Scientist: The target is an HMG box domain-containing protein from Volvocaceae, possibly a single domain of it: MRTLLHFNPLARRTLYVCAAKREKDAVSVTKKAAVKPAASDAKPELKRPPSAFNLFVKDVFPAVKKENQGLAFAEVSKKVKEKWVSSSSDARAPYEKEAAKLKEVAAAKRAEVKAAEKLKARPPGAYILFVMKNRPAVVAANPNKSVMEVGKLMGQLWKQLAPEEQQKYKDEAKSRLSAWKESHTVPV

The starting nanobody, numbered sequentially along its chain, is: QVQLQESGGGLVQAGGSLRLSCAASGNIYRLAYAGWYRQAPGKERELVAGILRNGRTDYADSVKGRFTISRDNAKNTVYLQMNSLKPEDTAVYYCAVLARLSRSSSSFYAYWGQGTQVTVSS

Here is the predicted structure of the unmutated complex.
Amino acid sequence: MRTLLHFNPLARRTLYVCAAKREKDAVSVTKKAAVKPAASDAKPELKRPPSAFNLFVKDVFPAVKKENQGLAFAEVSKKVKEKWVSSSSDARAPYEKEAAKLKEVAAAKRAEVKAAEKLKARPPGAYILFVMKNRPAVVAANPNKSVMEVGKLMGQLWKQLAPEEQQKYKDEAKSRLSAWKESHTVPV
Amino acid sequence: QVQLQESGGGLVQAGGSLRLSCAASGNIYRLAYAGWYRQAPGKERELVAGILRNGRTDYADSVKGRFTISRDNAKNTVYLQMNSLKPEDTAVYYCAVLARLSRSSSSFYAYWGQGTQVTVSS
């Protein structure tokens, strides 16, 4: 009974676009979890992957609904759940394999996002430290300059610092980078 | 603990000249940047001219060729020579500086003067 599903995390939204509204109608197997807290923090690639049962429901629900016109959604869901519970391990295996694959892909994407966040958290270099420290004063003395004009002035102010004054920022940047590396080293 | 005092404003006929001065006093190591701004009634404050400690200058297009900014680093004083004055140059002129307060600090601090009135009559 396995219907061909195009579950590719990079694919267009075949069944999941249709399921965007159906996620709120969520598989009745988990009827106590009717509302999932919105965990969106601007990381859309961290969505939970579907379980084997969720994949089965998406495959089978339309057919069971057509065969049982007139039944309420809850009764159709109950029939779909009964089919899953009574199915053999051979019948479940394709769904379990696909769910494991999607879980592995989701884990890899989560690791990718985490690595990108770690890279973005690296401390700034000397010039950026200079800008972060002094830009408020530069803007206060130049209230009508554009972002680009302020940036040009920041560069000019940096260039007129003596080498030993620039070195203070370079030393601070090196110190921050060393501390950052220590705090992001995983013990063996 | 830096104070700026502008001087040299006043009333002048169109085509005339004025020289504005801005003297910075207090515990100052260096003026890294200084500028002149102006504000006409009902308008936002606008840049007129700026000067870096190394002598690089920047001018608003409306004053290029007529106004000259200069500085005396030993006196911590900034000047604006205004030639060929026009009625549209009428405004309160403000001095602003970026100062470093000690040799050991690389931080900049902004200070503003109280302003001096320039009135150009037709």
């Amino acid at each position: 009974m396995r219907t061909l599903l195009h579950f590719n995390p990079l694919a267009r939204r075949t069944l999941y676009v249709c399921a965007a509204k159906r996620e709120k109608d969520a598989v009745s197997v988990t009827k106590k979890a009717a509302v999932k807290p919105a965990a969106s923090d601007a990381k859309p690639e961290l969505k939970r992957p579907p379980s084997a049962f969720n994949l089965f429901v998406k495959d089978v629900f339309p057919a069971v609904k057509k065969e049982n016109q007139g039944l309420a959604f809850a009764e159709v869901s109950k029939k779909v759940k009964e089919k899953w519970v009574s199915s053999s391990s051979d019948a479940r295996a394709p769904y379990e394999k696909e769910a494991a694959k999607l879980k592995e892909v989701a884990a890899a994407k989560r690791a990718e996002v985490k690595a990108a966040e770690k890279l973005k958290a690296r401390p700034p270099g000397a010039y950026i430290l200079f800008v972060m420290k002094n830009r408020p004063a530069v803007v206060a003395a130049n209230p009508n300059k554009s972002v680009m004009e302020v940036g040009k002035l920041m560069g000019q102010l940096w260039k007129q610092l003596a080498p030993e004054e620039q070195q203070k920022y370079k030393d601070e940047a090196k110190s921050r980078l060393s501390a950052w590396k220590e705090s992001h080293t995983v013990p063996v | 603990q830096v104070q700026l005092q502008e001087s040299g404003g006043g009333l002048v006929q169109a085509g005339g000249s004025l020289r504005l001065s801005c003297a910075a006093s207090g515990n100052i190591y260096r003026l890294a940047y200084a500028g002149w701004y102006r504000q006409a009634p009902g308008k936002e404050r606008e840049l007129v001219a700026g000067i870096l400690r190394n002598g690089r200058t920047d001018y608003a297009d409306s004053v290029k060729g007529r106004f000259t900014i200069s500085r005396d680093n030993a006196k911590n004083t900034v000047y604006l020579q205004m030639n060929s004055l026009k009625p549209e140059d009428t405004a309160v002129y403000y001095c602003a500086v970026l100062a470093r307060l000690s040799r050991s600090s690389s931080s900049f601090y902004a200070y503003w003067g109280q302003g001096t009135q320039v009135t150009v009559s037709s």

Colleague: The structures are models, and every effect on binding is an estimate that no experiment has tested.

Scientist: What happens with aspartate 58 to glutamate, in the nanobody's CDR2?

Colleague: Predicted affinity stays about level, so the starting design remains the parent. Asp58 forms a salt bridge with target Lys145, and Glu58 does the same. The extra methylene preserves the negative charge, and either length seems to reach the lysine.

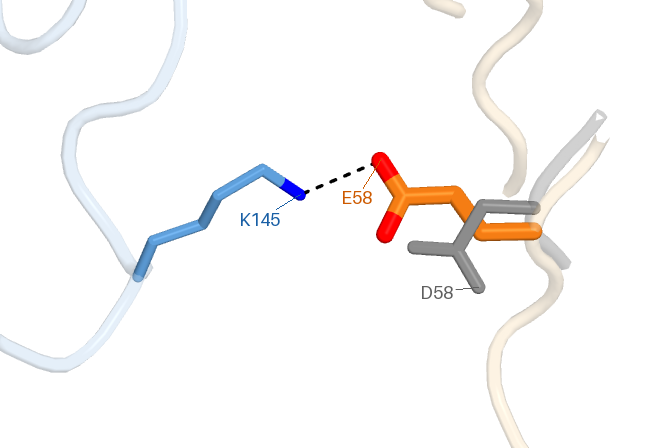
Aspartate 58 to glutamate beside target Lys145, with the old side chain in gray, the new one in orange and target residues in blue. Here and below, any dashes link polar atoms that lie close in one sampled model; the description keeps to bonds found in a majority of the models.

Scientist: What about phenylalanine 108 to tryptophan, in CDR3?

Colleague: That is a large predicted loss, and the parent stays. Phe108 lies against target Phe130, Asn134 and Leu157, with a backbone hydrogen bond to Asn134. Tryptophan keeps most of this but trades Leu157 for Leu161, while binder Ser106 gains a hydrogen bond to target Lys133. The larger ring may fit this mostly hydrophobic patch poorly, though the contacts alone don't explain so steep a drop.

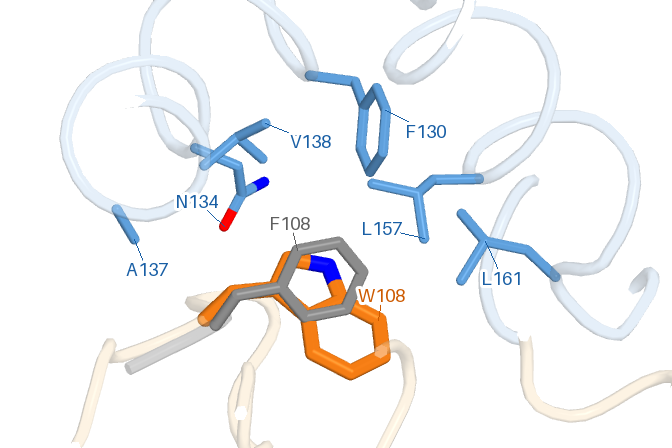
Phenylalanine 108 to tryptophan among target Phe130, Asn134, Leu157 and Leu161.

Scientist: Suppose we combine tyrosine 33 to histidine in CDR1 with arginine 103 to tryptophan and serine 107 to tryptophan in CDR3.

Colleague: The variant ranks lower and is set aside. Tyr33 hydrogen-bonds to target Asn142 and rests against both it and Leu153, whereas the shorter histidine retains only Leu153. Trp103 makes a backbone hydrogen bond to target Lys168, which the arginine only grazed. Trp107 leans on target Lys133 in place of serine's hydrogen bond. Binder Arg100 also ends up near the like-charged Lys168. Losing Asn142 and adding repulsion could both hurt, but the substitutions can't be judged separately.

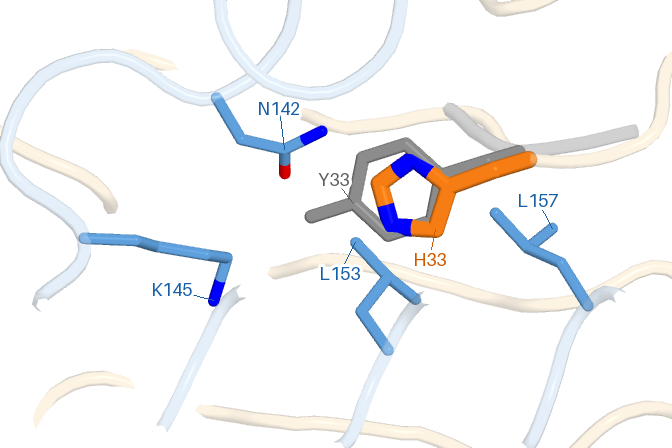
Tyrosine 33 to histidine, with target Asn142, Lys145, Leu153 and Leu157.

Scientist: And serine 106 to proline, in CDR3?

Colleague: Predicted affinity rises, and this variant becomes the parent. Serine touches target Tyr169 and hydrogen-bonds to it through both backbone and side chain. Proline gives up the hydroxyl's bond but keeps the backbone one, and its ring sits against Lys168 as well as Tyr169. The ring probably suits the aromatic surface and the lysine's hydrocarbon stem, and it may also stiffen the loop in a useful shape.

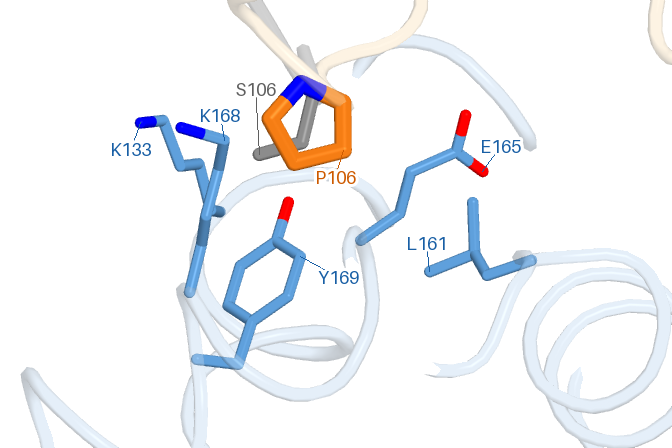
Serine 106 to proline near target Glu165, Lys168 and Tyr169.

Scientist: Next door, what does serine 107 to valine do?

Colleague: It brings a predicted gain, so Val107 joins Pro106 in the parent. Serine's hydrogen bond to target Lys133 disappears, and valine only brushes Asn134 and Tyr169. Those contacts don't account for the improvement. Perhaps the branched side chain restricts the backbone between binder Pro106 and Phe108, while an exposed bond to lysine, competing with water, was worth little.

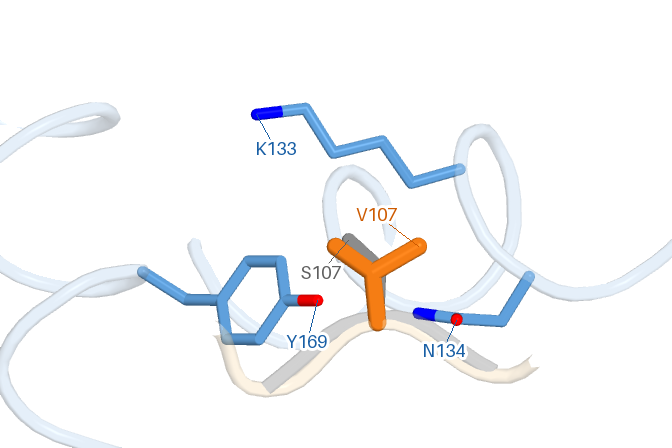
Serine 107 to valine, with target Lys133, Asn134 and Tyr169.

Scientist: How does phenylalanine 108 to isoleucine fare?

Colleague: Predicted affinity falls, and Phe108 stays. Isoleucine holds on to target Phe130 and Asn134, including the backbone hydrogen bond, but no longer reaches Leu157. Binder Ala110 also loses touch with target Ala140 and Ala141. Both tryptophan and isoleucine give up Leu157, which suggests that this site needs the size and shape of a phenyl ring as well as hydrophobicity.

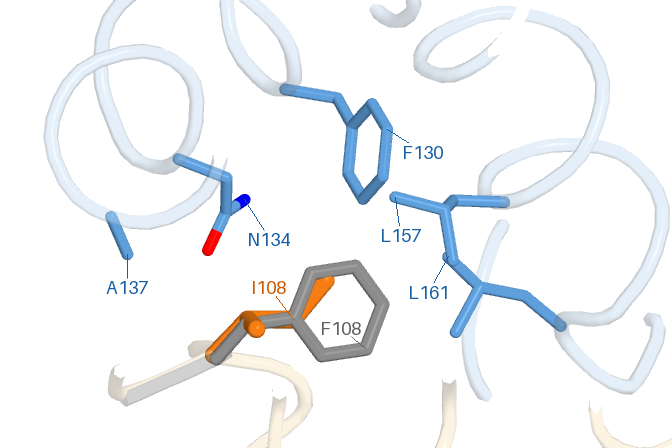
Phenylalanine 108 to isoleucine among target Phe130, Asn134, Leu157 and Leu161.

Scientist: Now take asparagine 54 to leucine and aspartate 58 to glutamate in CDR2, with arginine 100 to threonine in CDR3.

Colleague: This combination ranks higher, and all three substitutions pass into the parent. Leu54 keeps the backbone hydrogen bond to target Gln160 and adds side-chain packing against it. Glu58 maintains the salt bridge to target Lys145. Thr100 gives up arginine's salt bridge and hardly meets target Glu165, but binder Arg30 takes over that pairing.

Elsewhere, binder Arg53 gains a hydrogen bond to the backbone of Gln160, Phe108 extends to target Leu161, and Ser104 loses its backbone bond to target Lys168. Glu58 alone made little difference earlier, so the other substitutions are likelier sources of the gain, though neither is isolated.

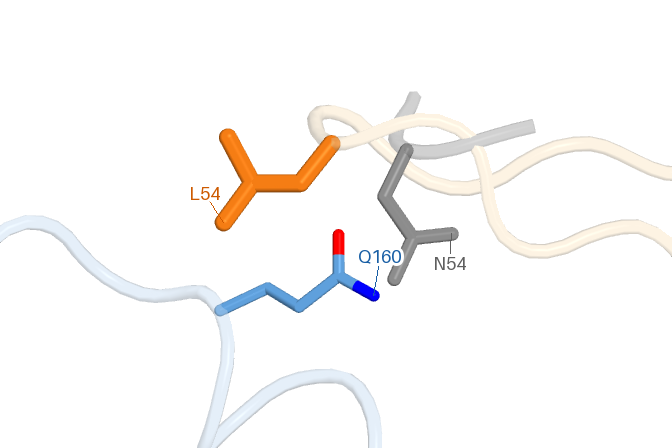
Asparagine 54 to leucine beside target Gln160.

Scientist: What comes of tyrosine 33 to proline, leucine 54 to phenylalanine and, in CDR3, leucine 98 to tyrosine?

Colleague: Predicted affinity decreases sharply, and the parent is retained. The variant's position on the target is too uncertain to read new contacts from it. In the parent, Tyr33 engages target Asn142 and Leu153, Leu54 meets Gln160, and Leu98 covers Ala137, Val138 and Ala141. Proline cannot supply tyrosine's hydrogen bond and might distort the backbone, while a tyrosine at 98 could crowd the target helix. These are guesses, and any of the substitutions could contribute.

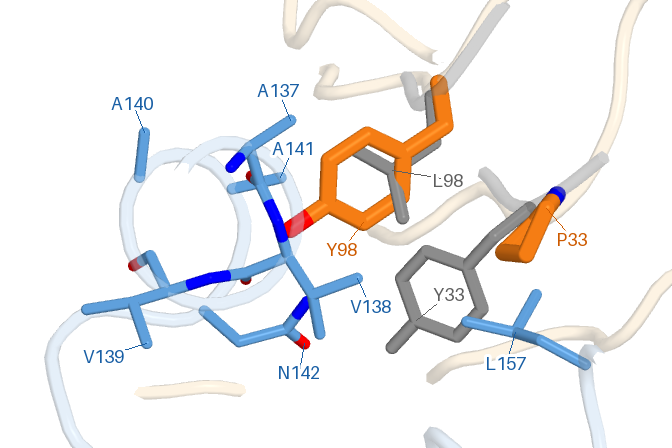
Leucine 98 to tyrosine and tyrosine 33 to proline, with the variant laid onto the parent's pose near target Ala137, Val138, Ala141 and Asn142.

Scientist: And glutamate 58 to glutamine, leucine 98 to asparagine and proline 106 to arginine together?

Colleague: The variant ranks far lower and is dropped. Again, the model gives no reliable placement. Glutamine lacks the charge that pairs with target Lys145, and asparagine puts a polar amide where leucine covered a nonpolar patch. Arginine replaces the ring that now rests against target Glu165, Lys168 and Tyr169, bringing positive charge to a region rich in lysines. Each is a plausible cost, but their shares are unknown.

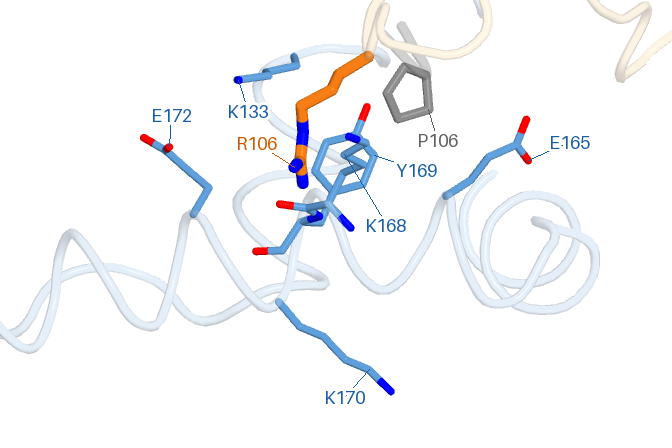
Proline 106 to arginine, with the variant laid onto the parent's pose near target Lys133, Glu165, Lys168 and Tyr169.

Scientist: What about arginine 53 to tyrosine and glycine 55 to tyrosine in CDR2, plus alanine 110 to isoleucine in CDR3?

Colleague: The result is a predicted loss, so none is kept. Tyr53 retains its own backbone's hydrogen bond to target Gln160 but lacks the one arginine made to that residue's backbone. Gly55 skimmed Gln160, and Tyr55 finds no consistent partner. Ile110 still touches target Ala140 and Ala141 but loses Ala137. In addition, binder Tyr33 and framework Tyr37 lose their hydrogen bonds to target Asn142, and Tyr37 leaves Pro143. The added bulk may nudge the nanobody away from that loop, although no single substitution can be blamed.

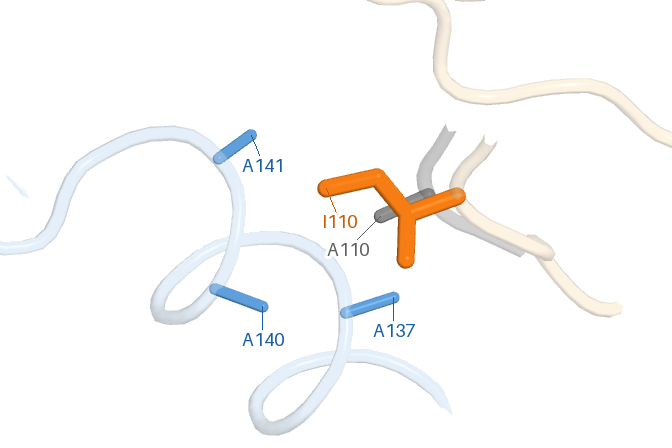
Alanine 110 to isoleucine beside target Ala137, Ala140 and Ala141.

Scientist: How about arginine 103 to leucine on its own?

Colleague: There is no appreciable change in rank, and Arg103 stays. Arginine only grazes target Lys168, whereas leucine lies against Glu164, Glu165 and Lys168. Binder Tyr29 also reaches Glu165, Thr100 hydrogen-bonds to it, and Arg53 touches target Ala162. The broader contact brings no predicted benefit, perhaps because covering charged surface residues costs about as much in lost hydration as it returns in packing.

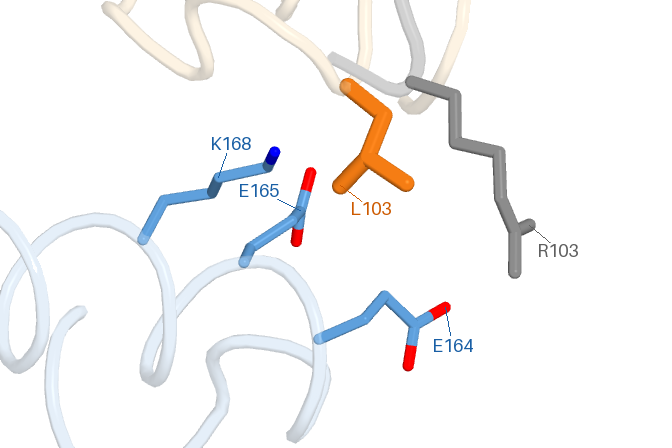
Arginine 103 to leucine, with target Glu164, Glu165 and Lys168.

Scientist: What does leucine 98 to valine do?

Colleague: Predicted affinity holds steady, and the parent keeps leucine. Of target Ala137, Val138 and Ala141, the shorter valine reaches only Val138. Binder Phe108 picks up Val138 too, while Ala110 loses Ala141. A smaller aliphatic side chain seems acceptable here, possibly because the neighboring phenylalanine helps cover the patch.

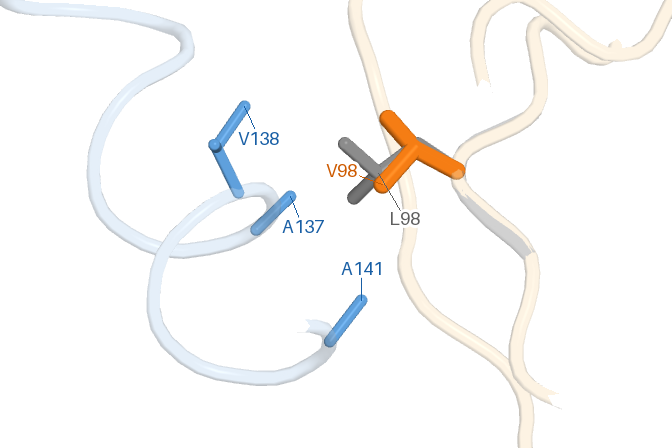
Leucine 98 to valine, with the parent laid onto the variant's pose beside target Ala137, Val138 and Ala141.

Scientist: And proline 106 to aspartate?

Colleague: Predicted affinity decreases, so Pro106 remains. Aspartate preserves the contacts with target Lys168 and Tyr169, including the backbone hydrogen bond, but loses Glu165. Binder Ser104 regains its backbone bond to Lys168. The carboxylate forms no salt bridge with that lysine and may be unwelcome near Glu165. Since serine also ranks below proline, a rigid, nonpolar ring is probably what suits this position.

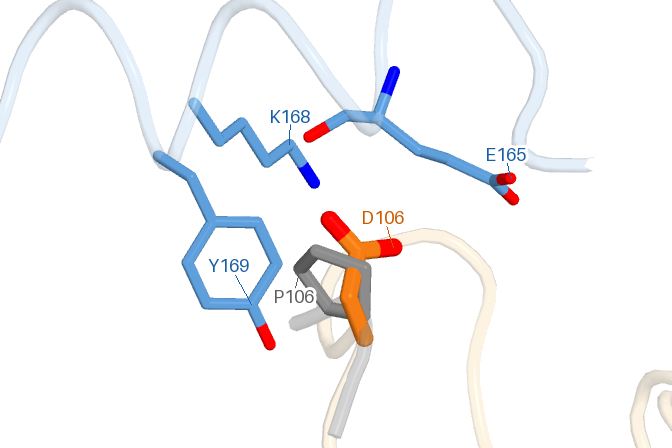
Proline 106 to aspartate near target Glu165, Lys168 and Tyr169.

Scientist: What happens with arginine 56 to lysine, in CDR2?

Colleague: It ranks about level with the parent and isn't adopted. Both side chains lie against target Gln156. Each is long and positively charged, and the contact apparently needs nothing specific to arginine's guanidinium group.

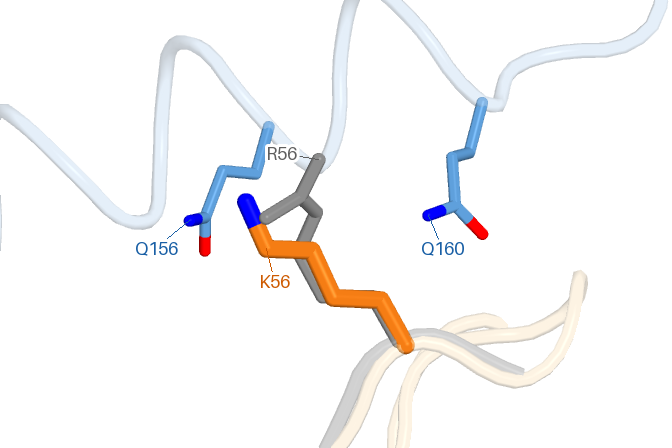
Arginine 56 to lysine, with target Gln156 and Gln160.

Scientist: And leucine 54 to valine?

Colleague: Predicted affinity is essentially unchanged, so Leu54 stays. Valine keeps both the packing and the backbone hydrogen bond with target Gln160. Binder Ala32 gains a backbone bond to Gln160, while Arg53 loses its bond to that residue's backbone and Arg56 leaves target Gln156. These shifts may offset one another, and either aliphatic side chain appears to serve.

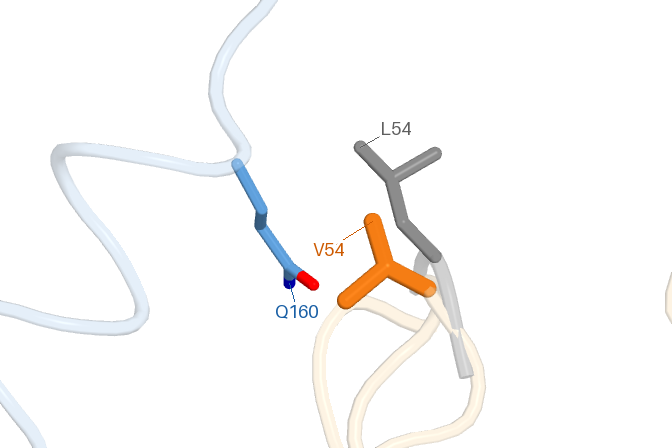
Leucine 54 to valine beside target Gln160.

Scientist: What about valine 107 to leucine?

Colleague: That gives neither a clear predicted gain nor a loss, and Val107 is retained. Valine lightly touches target Lys133, Asn134 and Tyr169, while leucine settles against Lys133. Since leucine does as well, valine's particular branching is unlikely to be essential. Modest nonpolar bulk may be what both offer over serine.

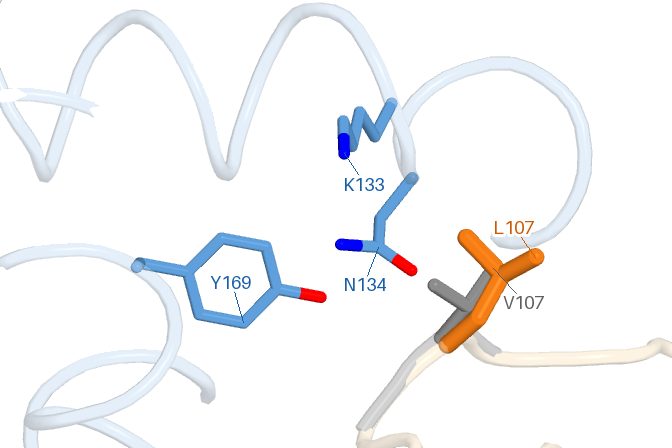
Valine 107 to leucine, with the parent laid onto the variant's pose near target Lys133, Asn134 and Tyr169.

Scientist: Which design comes out best overall?

Colleague: The one carrying asparagine 54 to leucine, aspartate 58 to glutamate, arginine 100 to threonine, serine 106 to proline and serine 107 to valine. It ranks far higher than the starting design, and its interface is modeled with confidence.

Its sequence is: QVQLQESGGGLVQAGGSLRLSCAASGNIYRLAYAGWYRQAPGKERELVAGILRLGRTEYADSVKGRFTISRDNAKNTVYLQMNSLKPEDTAVYYCAVLATLSRSSPVFYAYWGQGTQVTVSS

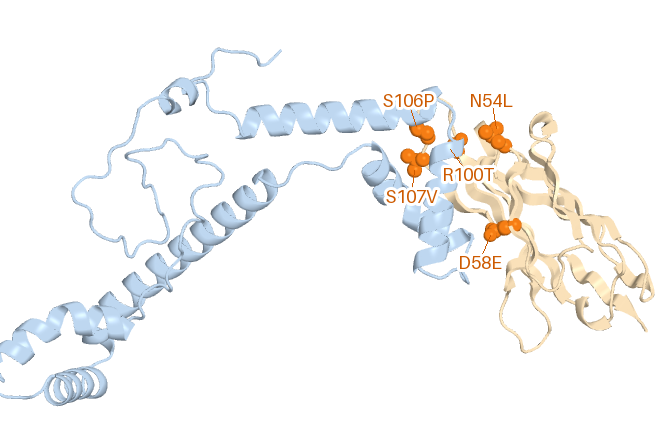
The whole final complex, with the target in pale blue, the nanobody in pale orange and the side chains that differ from the start as orange spheres.

Scientist: So what does this target want from a binder?

Colleague: The predictions favor a closely fitted, nonpolar CDR3. The clearest preferences are phenylalanine at 108, against target Phe130, Asn134, Leu157 and Leu161, and proline at 106, against Lys168 and Tyr169. Valine or leucine suits both 107 and 98, the latter facing the helix around target Val138.

The best model also has binder Tyr33, Tyr37, Arg45 and Trp112 holding the target stretch from Ala140 to Asn144, with the small Ala110 alongside. Leu52, Arg53 and an aliphatic residue at 54 gather around target Gln160. Either acidic residue at 58 pairs with target Lys145, and Arg30 pairs with Glu165. These roles rest mostly on modeled contacts and combined substitutions, so they are less certain.

The predictions argue against tryptophan or isoleucine at 108 and aspartate at 106. More tentatively, they discourage replacing Tyr33, putting a polar or aromatic residue at 98, or adding bulk at 53, 55 and 110 together. Extra contact with the target's charged surface, as from position 103, is not enough by itself to raise predicted affinity.